# Side-chain changes in a minibinder against a TsetseEP domain protein

The target is a TsetseEP domain-containing protein from Pteromalinae.

Target sequence: MRGLLLIICAISAAQGNPVSSSNEQGVNYKKQAQTLLKNIETIQKDMKEVVEQGKVIQEELHESRNKIFTVINENPLVLEMKETLLKSENQEKVGECQQQLDNKLYWLGVNLRQHLTDDVESNLKALELTKLIMDSELEEIKRDLKNNLENNQDPCTKGDTSCDTIGAYVDKIEEGLQIVDLIKTQVPNMINNVLDYLATAVVPKQIPEIQESVDKCMK

Starting binder sequence: MSDDDDDDLKEKNYLFFKALSKLAKAVQEVIDESPDPGTIPEEVREIWRKYLDRLLAFYKFFKKAEK

Predicted structure:
């Protein structure tokens, strides 16, 4: 991605015939600052769109959170436990203990549904806070660049520390572009990623306790 | 992409959101304790800088997975 940012700067600065001399150092800073301002606008626009996508994800969560019950009931260890119960030699207690198993699985589902809801809503809040933090830092950079452009100041002409500052701005904006790109690509997967985690890492760890309860019932 | 690469990508997706959730919880605690609601305490920016390297590491991983 650093190559992408550098390519954008070269293209957007109309670098078809760039010439730098002492008489034209202000042109180089002006073009570079204008490119950074455009990249800041991209970051802020993309973060705004991601936060709005979060509203769509919240509606999707409302409609899909009960998928956790399907995840539990179709888990291979759960299916094995149900099959073993039905094939038990002690058929006298099977009905009672099957109901107890169903109740345990139901409450596991209720608890994990809350876990899914909490994780997704926490992630959606994190998107809003990320936008808030990034906007705060980017507005500071934007103000500095605009002030220098409006006053026709090129800090690199004087060997100022402000010339070093534009290099730091390039680095910060490249990091911002990278973070936004990551968020944009991962946000659509948010609900399914938590569901997959619950299915593969959490449900199997709950089965031994449920199995023990059913075994005690069948005694 | 192979089944093994698919599993690594799914795990990293979950870990990315987990890191983001931890960031949000740490930030929210600082905001809740702030005597001046509506402003971003400097402590929030410190928390963000602390997590930034982790978030960039996820970015590098996902970009390698795209090839």
């Amino acid at each position: 991605m650093r190559g992408l940012l550098l390519i954008i700067c070269a293209i957007s600065a109309a670098q078809g015939n760039p010439v730098s001399s002492s008489n034209e150092q202000g042109v180089n800073y002006k073009k570079q600052a204008q490119t950074l301002l455009k990249n800041i606008e991209t970051i802020q626009k993309d973060m705004k769109e991601v936060v709005e996508q979060g509203k769509v994800i919240q509606e999707e969560l409302h409609e899909s959170r009960n998928k956790i019950f399907t995840v539990i009931n179709e888990n291979p260890l759960v299916l094995e436990m149900k099959e073993t119960l039905l094939k038990s030699e002690n058929q006298e207690k099977v009905g009672e203990c099957q109901q107890q198993l169903d109740n345990k699985l139901y409450w596991l589902g209720v608890n994990l549904r809350q876990h899914l809801t909490d994780d997704v809503e926490s992630n959606l809040k994190a998107l809003e806070l990320t936008k808030l933090i990034m906007d705060s830092e980017l507005e500071e950079i934007k103000r500095d660049l605009k002030n220098n452009l409006e006053n026709n100041q090129d800090p690199c002409t004087k060997g100022d520390t402000s010339c070093d500052t534009i290099g730091a701005y390039v680095d910060k904006i490249e990091e911002g572009l990278q973070i936004v790109d990551l968020i944009k690509t991962q946000v659509p997967n948010m609900i399914n990623n938590v569901l997959d985690y619950l299915a593969t890492a959490v449900v199997p760890k709950q089965i031994p306790e449920i199995q023990e309860s059913v075994d005690k019932c069948m005694k | 992409m192979s089944d093994d690469d698919d599993d690594d990508l799914k795990e990293k997706n979950y870990l990315f959101f987990k890191a983001l959730s931890k960031l949000a919880k740490a930030v929210q605690e600082v905001i809740d304790e702030s005597p001046d609601p509506g402003t971003i305490p400097e402590e929030v920016r410190e928390i963000w800088r602390k997590y930034l390297d982790r978030l960039l590491a996820f970015y590098k991983f996902f970009k390698k997975a795209e090839k």

The structures and binding effects described here may be plausible, but all are computed, and none is measured.

## Phenylalanine 16 to isoleucine, serine 21 to leucine, arginine 45 to alanine

Together, these changes to the starting binder are computed to be strongly unfavorable. On its first helix, Phe16 lies against target Leu182, Ile183 and Gln186, while Ser21 only grazes the target. On the second, Arg45 hydrogen-bonds to target Ser136 and pairs with Glu140. Losing both a ring and a salt bridge could be costly, but the variant has no reliable placement to inspect. The starting sequence remains the working design.

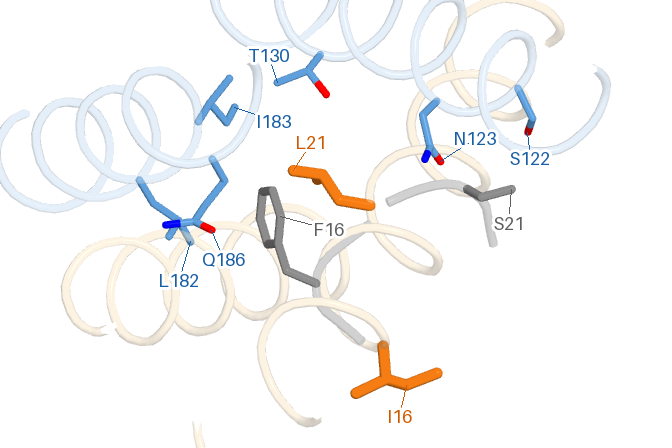
Phenylalanine 16 to isoleucine and serine 21 to leucine, overlaid on the earlier pose near target Asn123, Leu182 and Gln186, with old side chains gray, new ones orange and target residues blue. These views use one predicted model apiece and draw its polar contacts as dashes; the text follows the consensus of the predictions, so the two can differ.

## Phenylalanine 16 to leucine, phenylalanine 17 to isoleucine, valine 27 to isoleucine

This first-helix combination is also computed to be very unfavorable, and is dropped. Binder Phe17 rests on target Asn123, Gln186, Val187 and Met190, and binder Val27 on target Leu129. All the replacements are hydrophobic, yet no convincing complex emerges, so shape probably matters as well as greasiness.

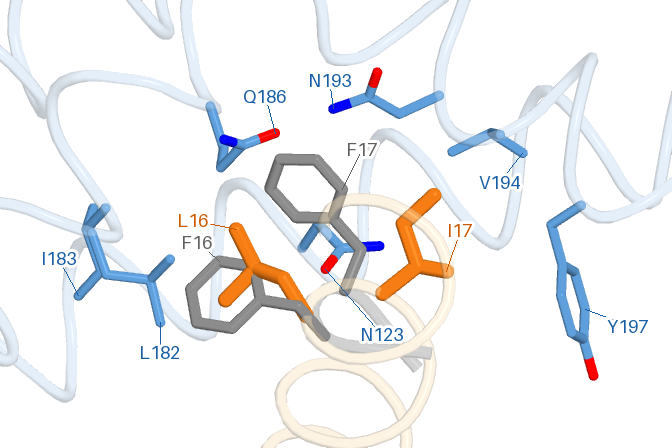
Phenylalanine 17 to isoleucine and phenylalanine 16 to leucine, with target Asn123, Leu182, Ile183 and Gln186.

## Leucine 52 to alanine, tyrosine 59 to tryptophan

On the second helix, this pair is computed to be favorable and gives the new working design. Binder Trp59 keeps the tyrosine's packing against target Gln178, Asp181 and Leu182, and adds hydrogen bonds to Asp181 and the Gln178 backbone. An indole, with its broad face and NH donor, suits such a partly polar patch. Binder Phe58 also reaches target Leu182, while Ala52 gives up most of the leucine's contact with target Ile179. The tryptophan is the likelier contributor, though it is not tested alone.

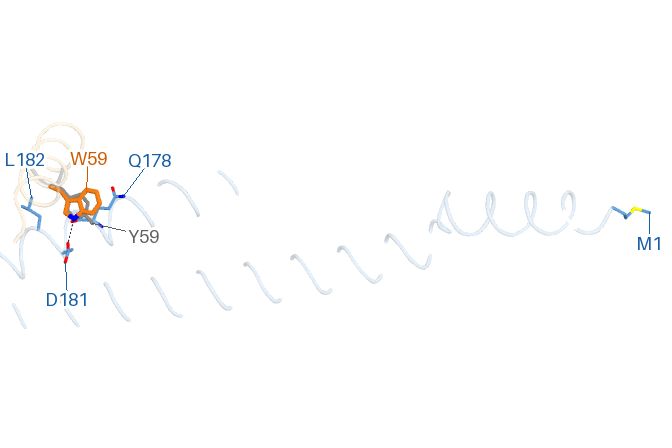
Tyrosine 59 to tryptophan, with target Gln178, Asp181 and Leu182.

## Tyrosine 14 to leucine, phenylalanine 16 to histidine, phenylalanine 17 to methionine

The effect here is computed to be heavily unfavorable, and the working design stands. Binder Tyr14 packs on target Val194 and Tyr197, extending the aromatic cluster of Phe16 and Phe17. This design removes two rings and makes the other polar, which may explain why it finds no dependable binding position.

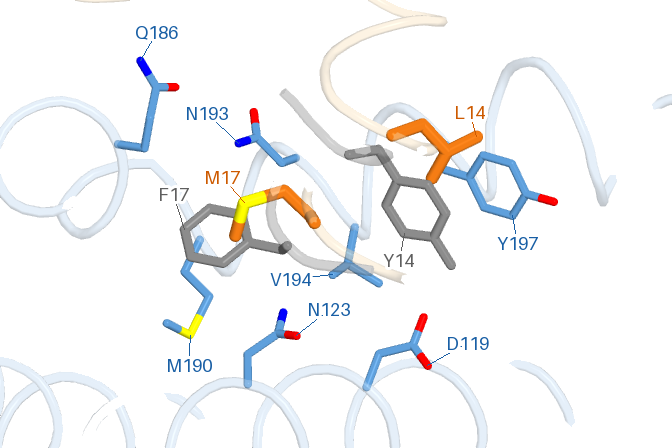
Phenylalanine 17 to methionine and tyrosine 14 to leucine, overlaid on the earlier pose near target Met190, Val194 and Tyr197.

## Asparagine 13 to glutamine, serine 21 to lysine

These first-helix changes are computed to be strongly favorable, and both enter the working design. Binder Asn13 had been resting on target Asn193; the longer glutamine hydrogen-bonds to target Gln186. Where serine hardly reached the target, binder Lys21 lies along target Asp119, Ser122 and Asn123 and forms a salt bridge with Asp119. Binder Lys10 also gains a backbone hydrogen bond with target Asn193. Extra reach toward polar partners plausibly helps at both changed positions.

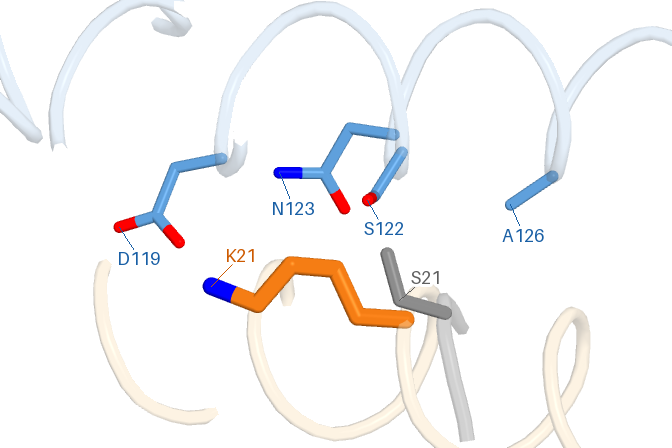
Serine 21 to lysine, with target Asp119, Ser122, Asn123 and Ala126.

## Isoleucine 40 to valine, leucine 55 to lysine

Computed to be sharply unfavorable, this pair is discarded. Ile40, in the binder's loop, touches target Leu132, and Leu55, on its second helix, sits against target Ile179 and Leu182. Valine is only slightly smaller, whereas lysine brings a charge to a hydrophobic patch. That makes lysine the stronger suspect, though without a trustworthy pose this remains an inference.

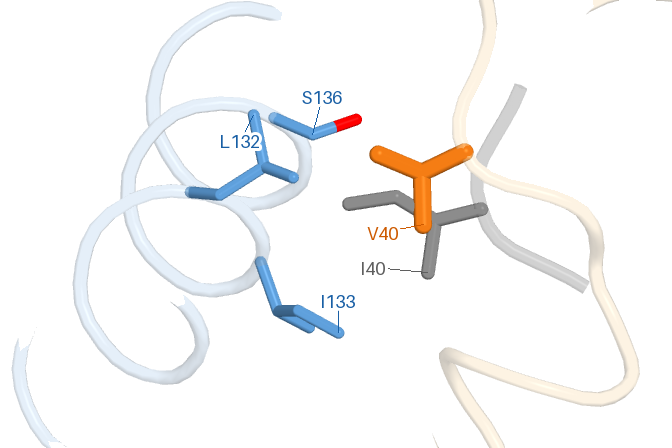
Isoleucine 40 to valine, with target Leu132, Ile133 and Ser136.

## Lysine 18 to glycine, aspartate 53 to lysine, lysine 67 to glutamine

This set is computed to be essentially neutral and is not kept. Binder positions 18 and 67 have no persistent target contact before or after. Binder Asp53 lies near target Glu175, so reversing its charge should remove a repulsion, but the lysine finds no steady partner and no net benefit appears.

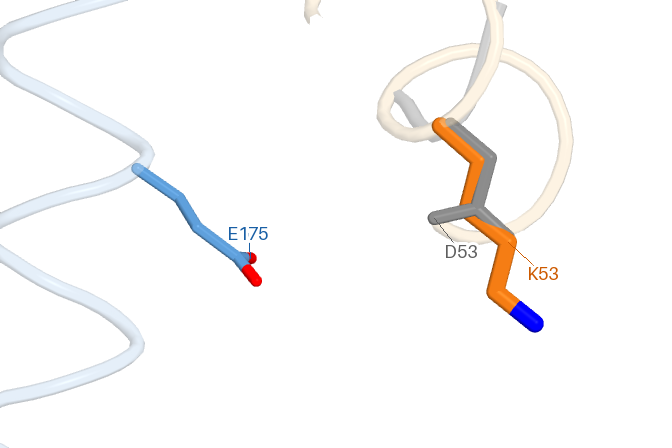
Aspartate 53 to lysine, with target Glu175.

## Lysine 21 to serine, tryptophan 59 to arginine

With one change on each helix, this design is computed to be markedly unfavorable and is set aside. The binder adopts a different pose, in which neither new residue holds a target contact. The salt bridge to target Asp119 is gone, as are the packing and hydrogen bonds around target Gln178 and Asp181. Arginine could in principle pair with Asp181, but does not here.

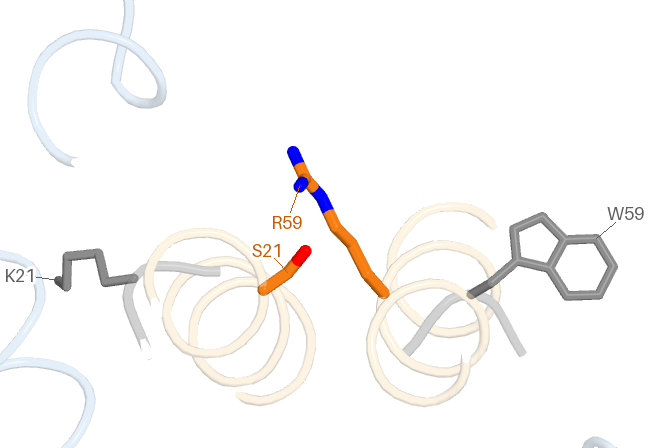
Tryptophan 59 to arginine and lysine 21 to serine, with the old binder laid onto the new pose and no target residue near enough to draw.

## Glutamine 13 to glutamate, phenylalanine 58 to valine

The result is computed to be strongly unfavorable, so neither change stays. Binder Val58 still packs on target Leu182, but Glu13 loses the hydrogen bond to target Gln186 and merely brushes it and Asn193. Nearby, binder Lys10 loses its bonds to target Asn193 and Asp196, and binder Lys21 slips off target Asn123. These losses cluster on the first helix, suggesting trouble from exchanging an amide for a charged group that cannot donate hydrogen bonds.

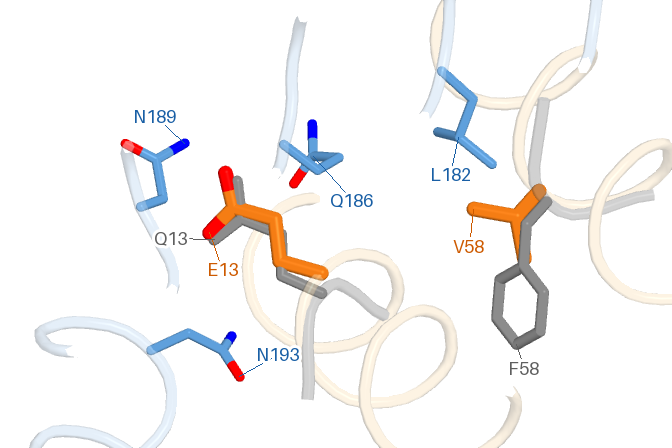
Glutamine 13 to glutamate and phenylalanine 58 to valine, with target Leu182, Gln186 and Asn193.

## Phenylalanine 17 to serine, tryptophan 59 to phenylalanine

This design, too, is computed to be very unfavorable and is not pursued. Binder Phe17 by now spans target Asn123, Gln186, Val187, Asn189, Met190 and Asn193, a surface serine is too small to cover. Phenylalanine at binder position 59 keeps a ring but lacks the indole's donor. Either loss might explain the absence of a well-defined complex.

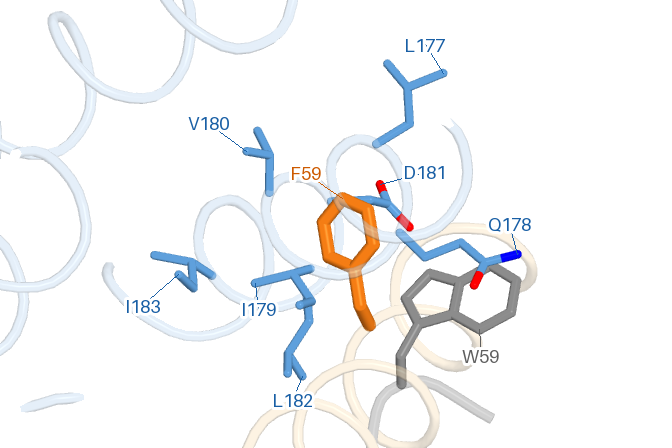
Tryptophan 59 to phenylalanine, overlaid on the earlier pose near target Gln178, Asp181 and Leu182.

## Phenylalanine 17 to leucine, lysine 63 to methionine

The two together are computed to be strongly unfavorable, leaving the working design as it is. Leucine offers less surface than binder Phe17, and methionine cannot make the salt bridge from Lys63, late in the binder's second helix, to target Asp181. Both helices may be loosened at once, but the placement is too uncertain to tell.

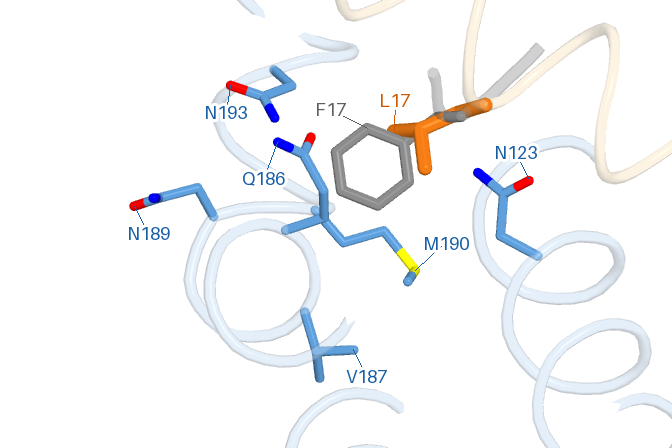
Phenylalanine 17 to leucine, with target Asn123, Gln186, Val187 and Met190.

## Leucine 55 to methionine, leucine 56 to phenylalanine, phenylalanine 62 to histidine

Reworking the second helix this way is computed to be highly unfavorable, and nothing is retained. Binder Leu55 covers target Ile179 and Leu182, Leu56 fits against target Glu175, Gln178 and Ile179, and Phe62 meets target Leu182 and Gln186. Crowding at position 56 or polarity at 62 could be responsible; there is no credible pose to distinguish them.

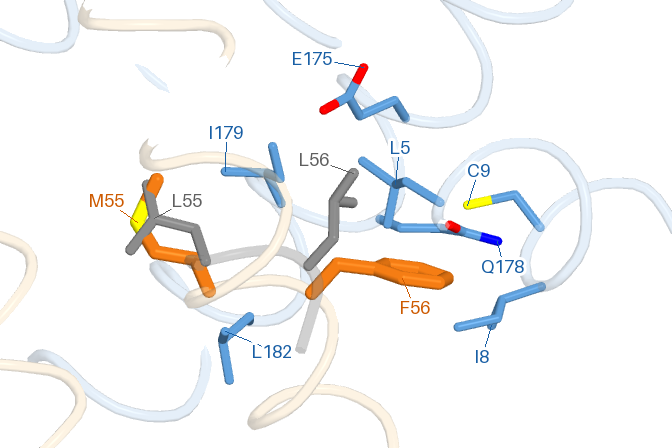
Leucine 56 to phenylalanine and leucine 55 to methionine, with target Glu175, Gln178, Ile179 and Leu182.

## Leucine 23 to phenylalanine, leucine 55 to alanine

This exchange of bulk is computed to make little difference and is not adopted. On the first helix, binder Phe23 packs against target Thr130 and Ile133, where leucine only skimmed Thr130. Binder Ala55 keeps target Ile179 but loses Leu182. The gain and loss may cancel, and position 55 can evidently be small in this setting.

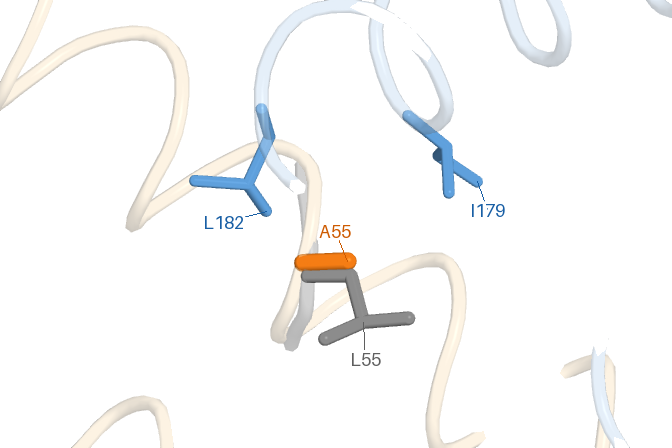
Leucine 55 to alanine, with target Ile179 and Leu182.

## Glutamine 13 to methionine, phenylalanine 16 to leucine

A turn apart on the first helix, these changes are computed to be severely unfavorable and are dropped. Both original binder residues meet target Gln186, Gln13 by hydrogen bonding and Phe16 by packing. Methionine has no amide and leucine no ring, so weakening both contacts may be why the binder no longer settles reliably.

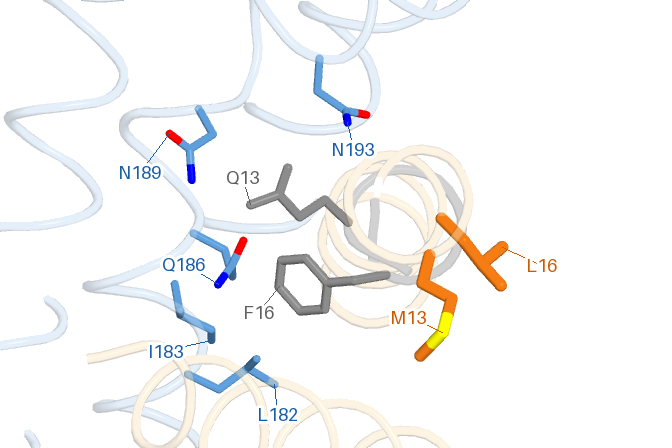
Phenylalanine 16 to leucine and glutamine 13 to methionine, overlaid on the earlier pose near target Leu182, Gln186 and Asn193.

## Lysine 10 to alanine, arginine 45 to methionine

Removing these charges is computed to be about neutral, and the working design is unchanged. Binder Ala10 loses the salt bridge to target Asp196 but keeps the backbone hydrogen bond with Asn193. Binder Met45 trades polar bonds to target Ser136 and Glu140 for packing on Ile133 and Glu137, and binder Trp48 gains a hydrogen bond to that glutamate. The original salt bridges seem dispensable, perhaps because new contacts compensate.

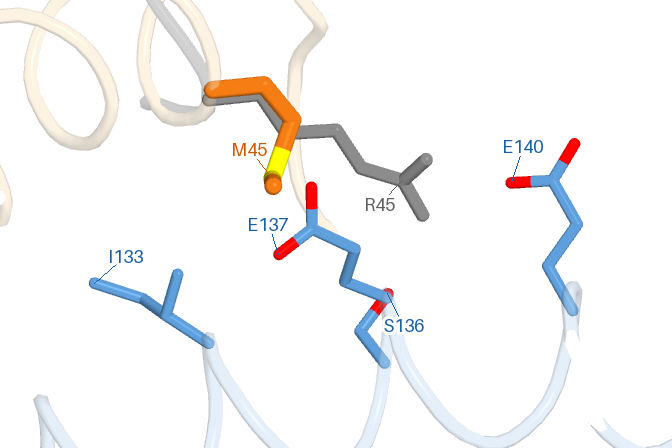
Arginine 45 to methionine, with target Ile133, Ser136, Glu137 and Glu140.

## Aspartate 5 to glutamate, alanine 24 to glycine, serine 34 to glutamate

This trio is computed to be favorable and becomes the working design. Neither binder glutamate, on the first helix or in the loop, steadily contacts the target. Binder Gly24 only grazes target Ala126 and Leu129, whereas alanine packed on Ala126. Around it, binder Leu20 gains target Leu127, binder Gln28 gains target Leu129, and binder Lys21 swaps packing on target Asn123 for a backbone hydrogen bond. Losing the methyl may let the helix settle closer, although glycine usually costs helix stability and its effect is not isolated.

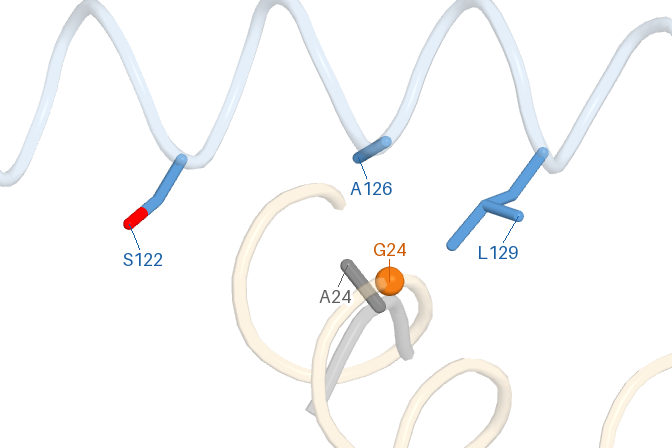
Alanine 24 to glycine, with target Ser122, Ala126 and Leu129.

## Phenylalanine 16 to leucine, phenylalanine 17 to leucine

The double replacement is computed to be roughly neutral and is not carried forward. Binder Leu16 keeps target Leu182 and Gln186 and trades Ile183 for Val187, while binder Leu17 retains only target Asn123 and Met190. The helix readjusts: its Tyr14 gains target His115 and Val194, its Leu20 shifts from target Ala126 to Val187, and backbone bonds with target Asn193 disappear. So neither ring is indispensable here. The earlier setbacks involving these leucines may reflect their accompanying changes or a less accommodating working design.

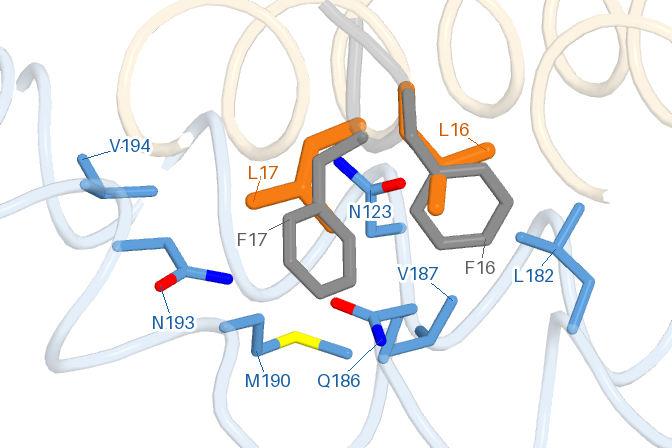
Phenylalanine 17 to leucine and phenylalanine 16 to leucine, with target Asn123, Leu182, Val187 and Met190.

## Aspartate 7 to lysine, proline 41 to lysine

Adding these lysines is computed to have no clear effect, and neither is kept. Binder position 7 stays out of steady contact. In the loop, binder Lys41 forms a salt bridge with target Glu140, and binder Lys21 regains packing on target Asn123. However, binder Ile40 leaves target Leu132 and binder Arg45 loses its bond to target Ser136, which may offset those gains.

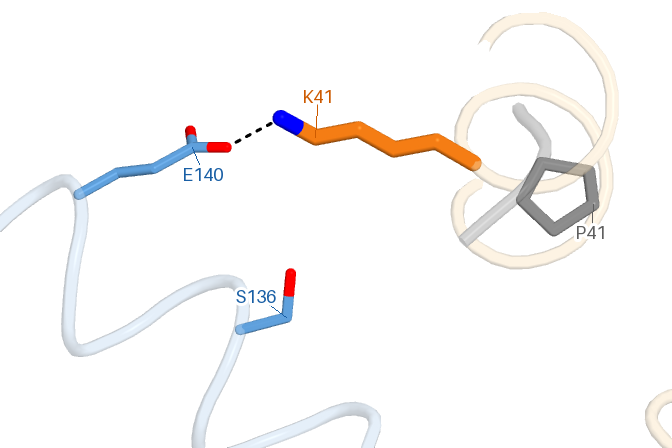
Proline 41 to lysine, with target Ser136 and Glu140.

## What this target wants from a binder

The best design carries Glu5, Gln13, Lys21, Gly24, Glu34, Ala52 and Trp59. Its predicted binding is far more favorable than the starting binder's, with a confidently modelled interface.

Final binder sequence: MSDDEDDDLKEKQYLFFKALKKLGKAVQEVIDEEPDPGTIPEEVREIWRKYADRLLAFWKFFKKAEK

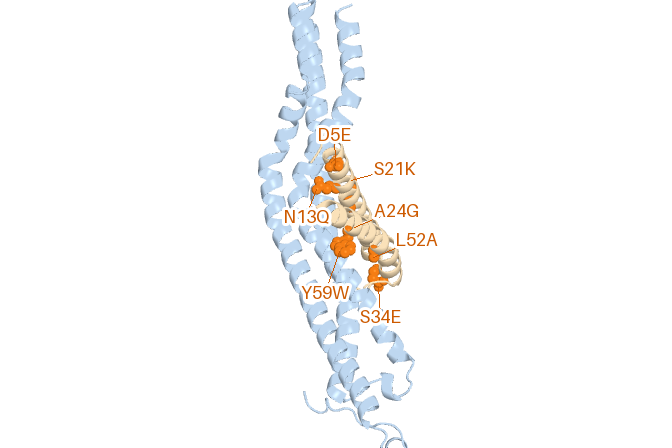
The final complex, with the target pale blue, the binder pale orange and side chains that differ from the start as orange spheres.

The predictions favor two helices presenting a hydrophobic face. Binder Phe16 and Phe17 cover the target from Leu182 to Met190, with leucines tolerated in the final setting. Binder Leu20, Val27, Val44 and Trp48 line the target stretch from Ala126 to Met134, while binder Leu55, Leu56, Phe58 and Phe62 gather around target Ile179 and Leu182.

Around that face, the predictions favor side chains that combine reach with polar bonding: glutamine at binder position 13 for target Gln186 and Asn193, lysine at 21 for target Asp119, and tryptophan at 59 for target Gln178 and Asp181. Small residues at binder positions 24 and 52 fit, and Lys63 pairs with target Asp181.

The computed results argue against losing the amide at binder position 13, replacing Trp59, putting a charge at 55, or making 16, 17 or 62 polar, although each warning comes from combined changes. Adjusting peripheral charges near target Glu140 or Glu175 brings no clear predicted gain.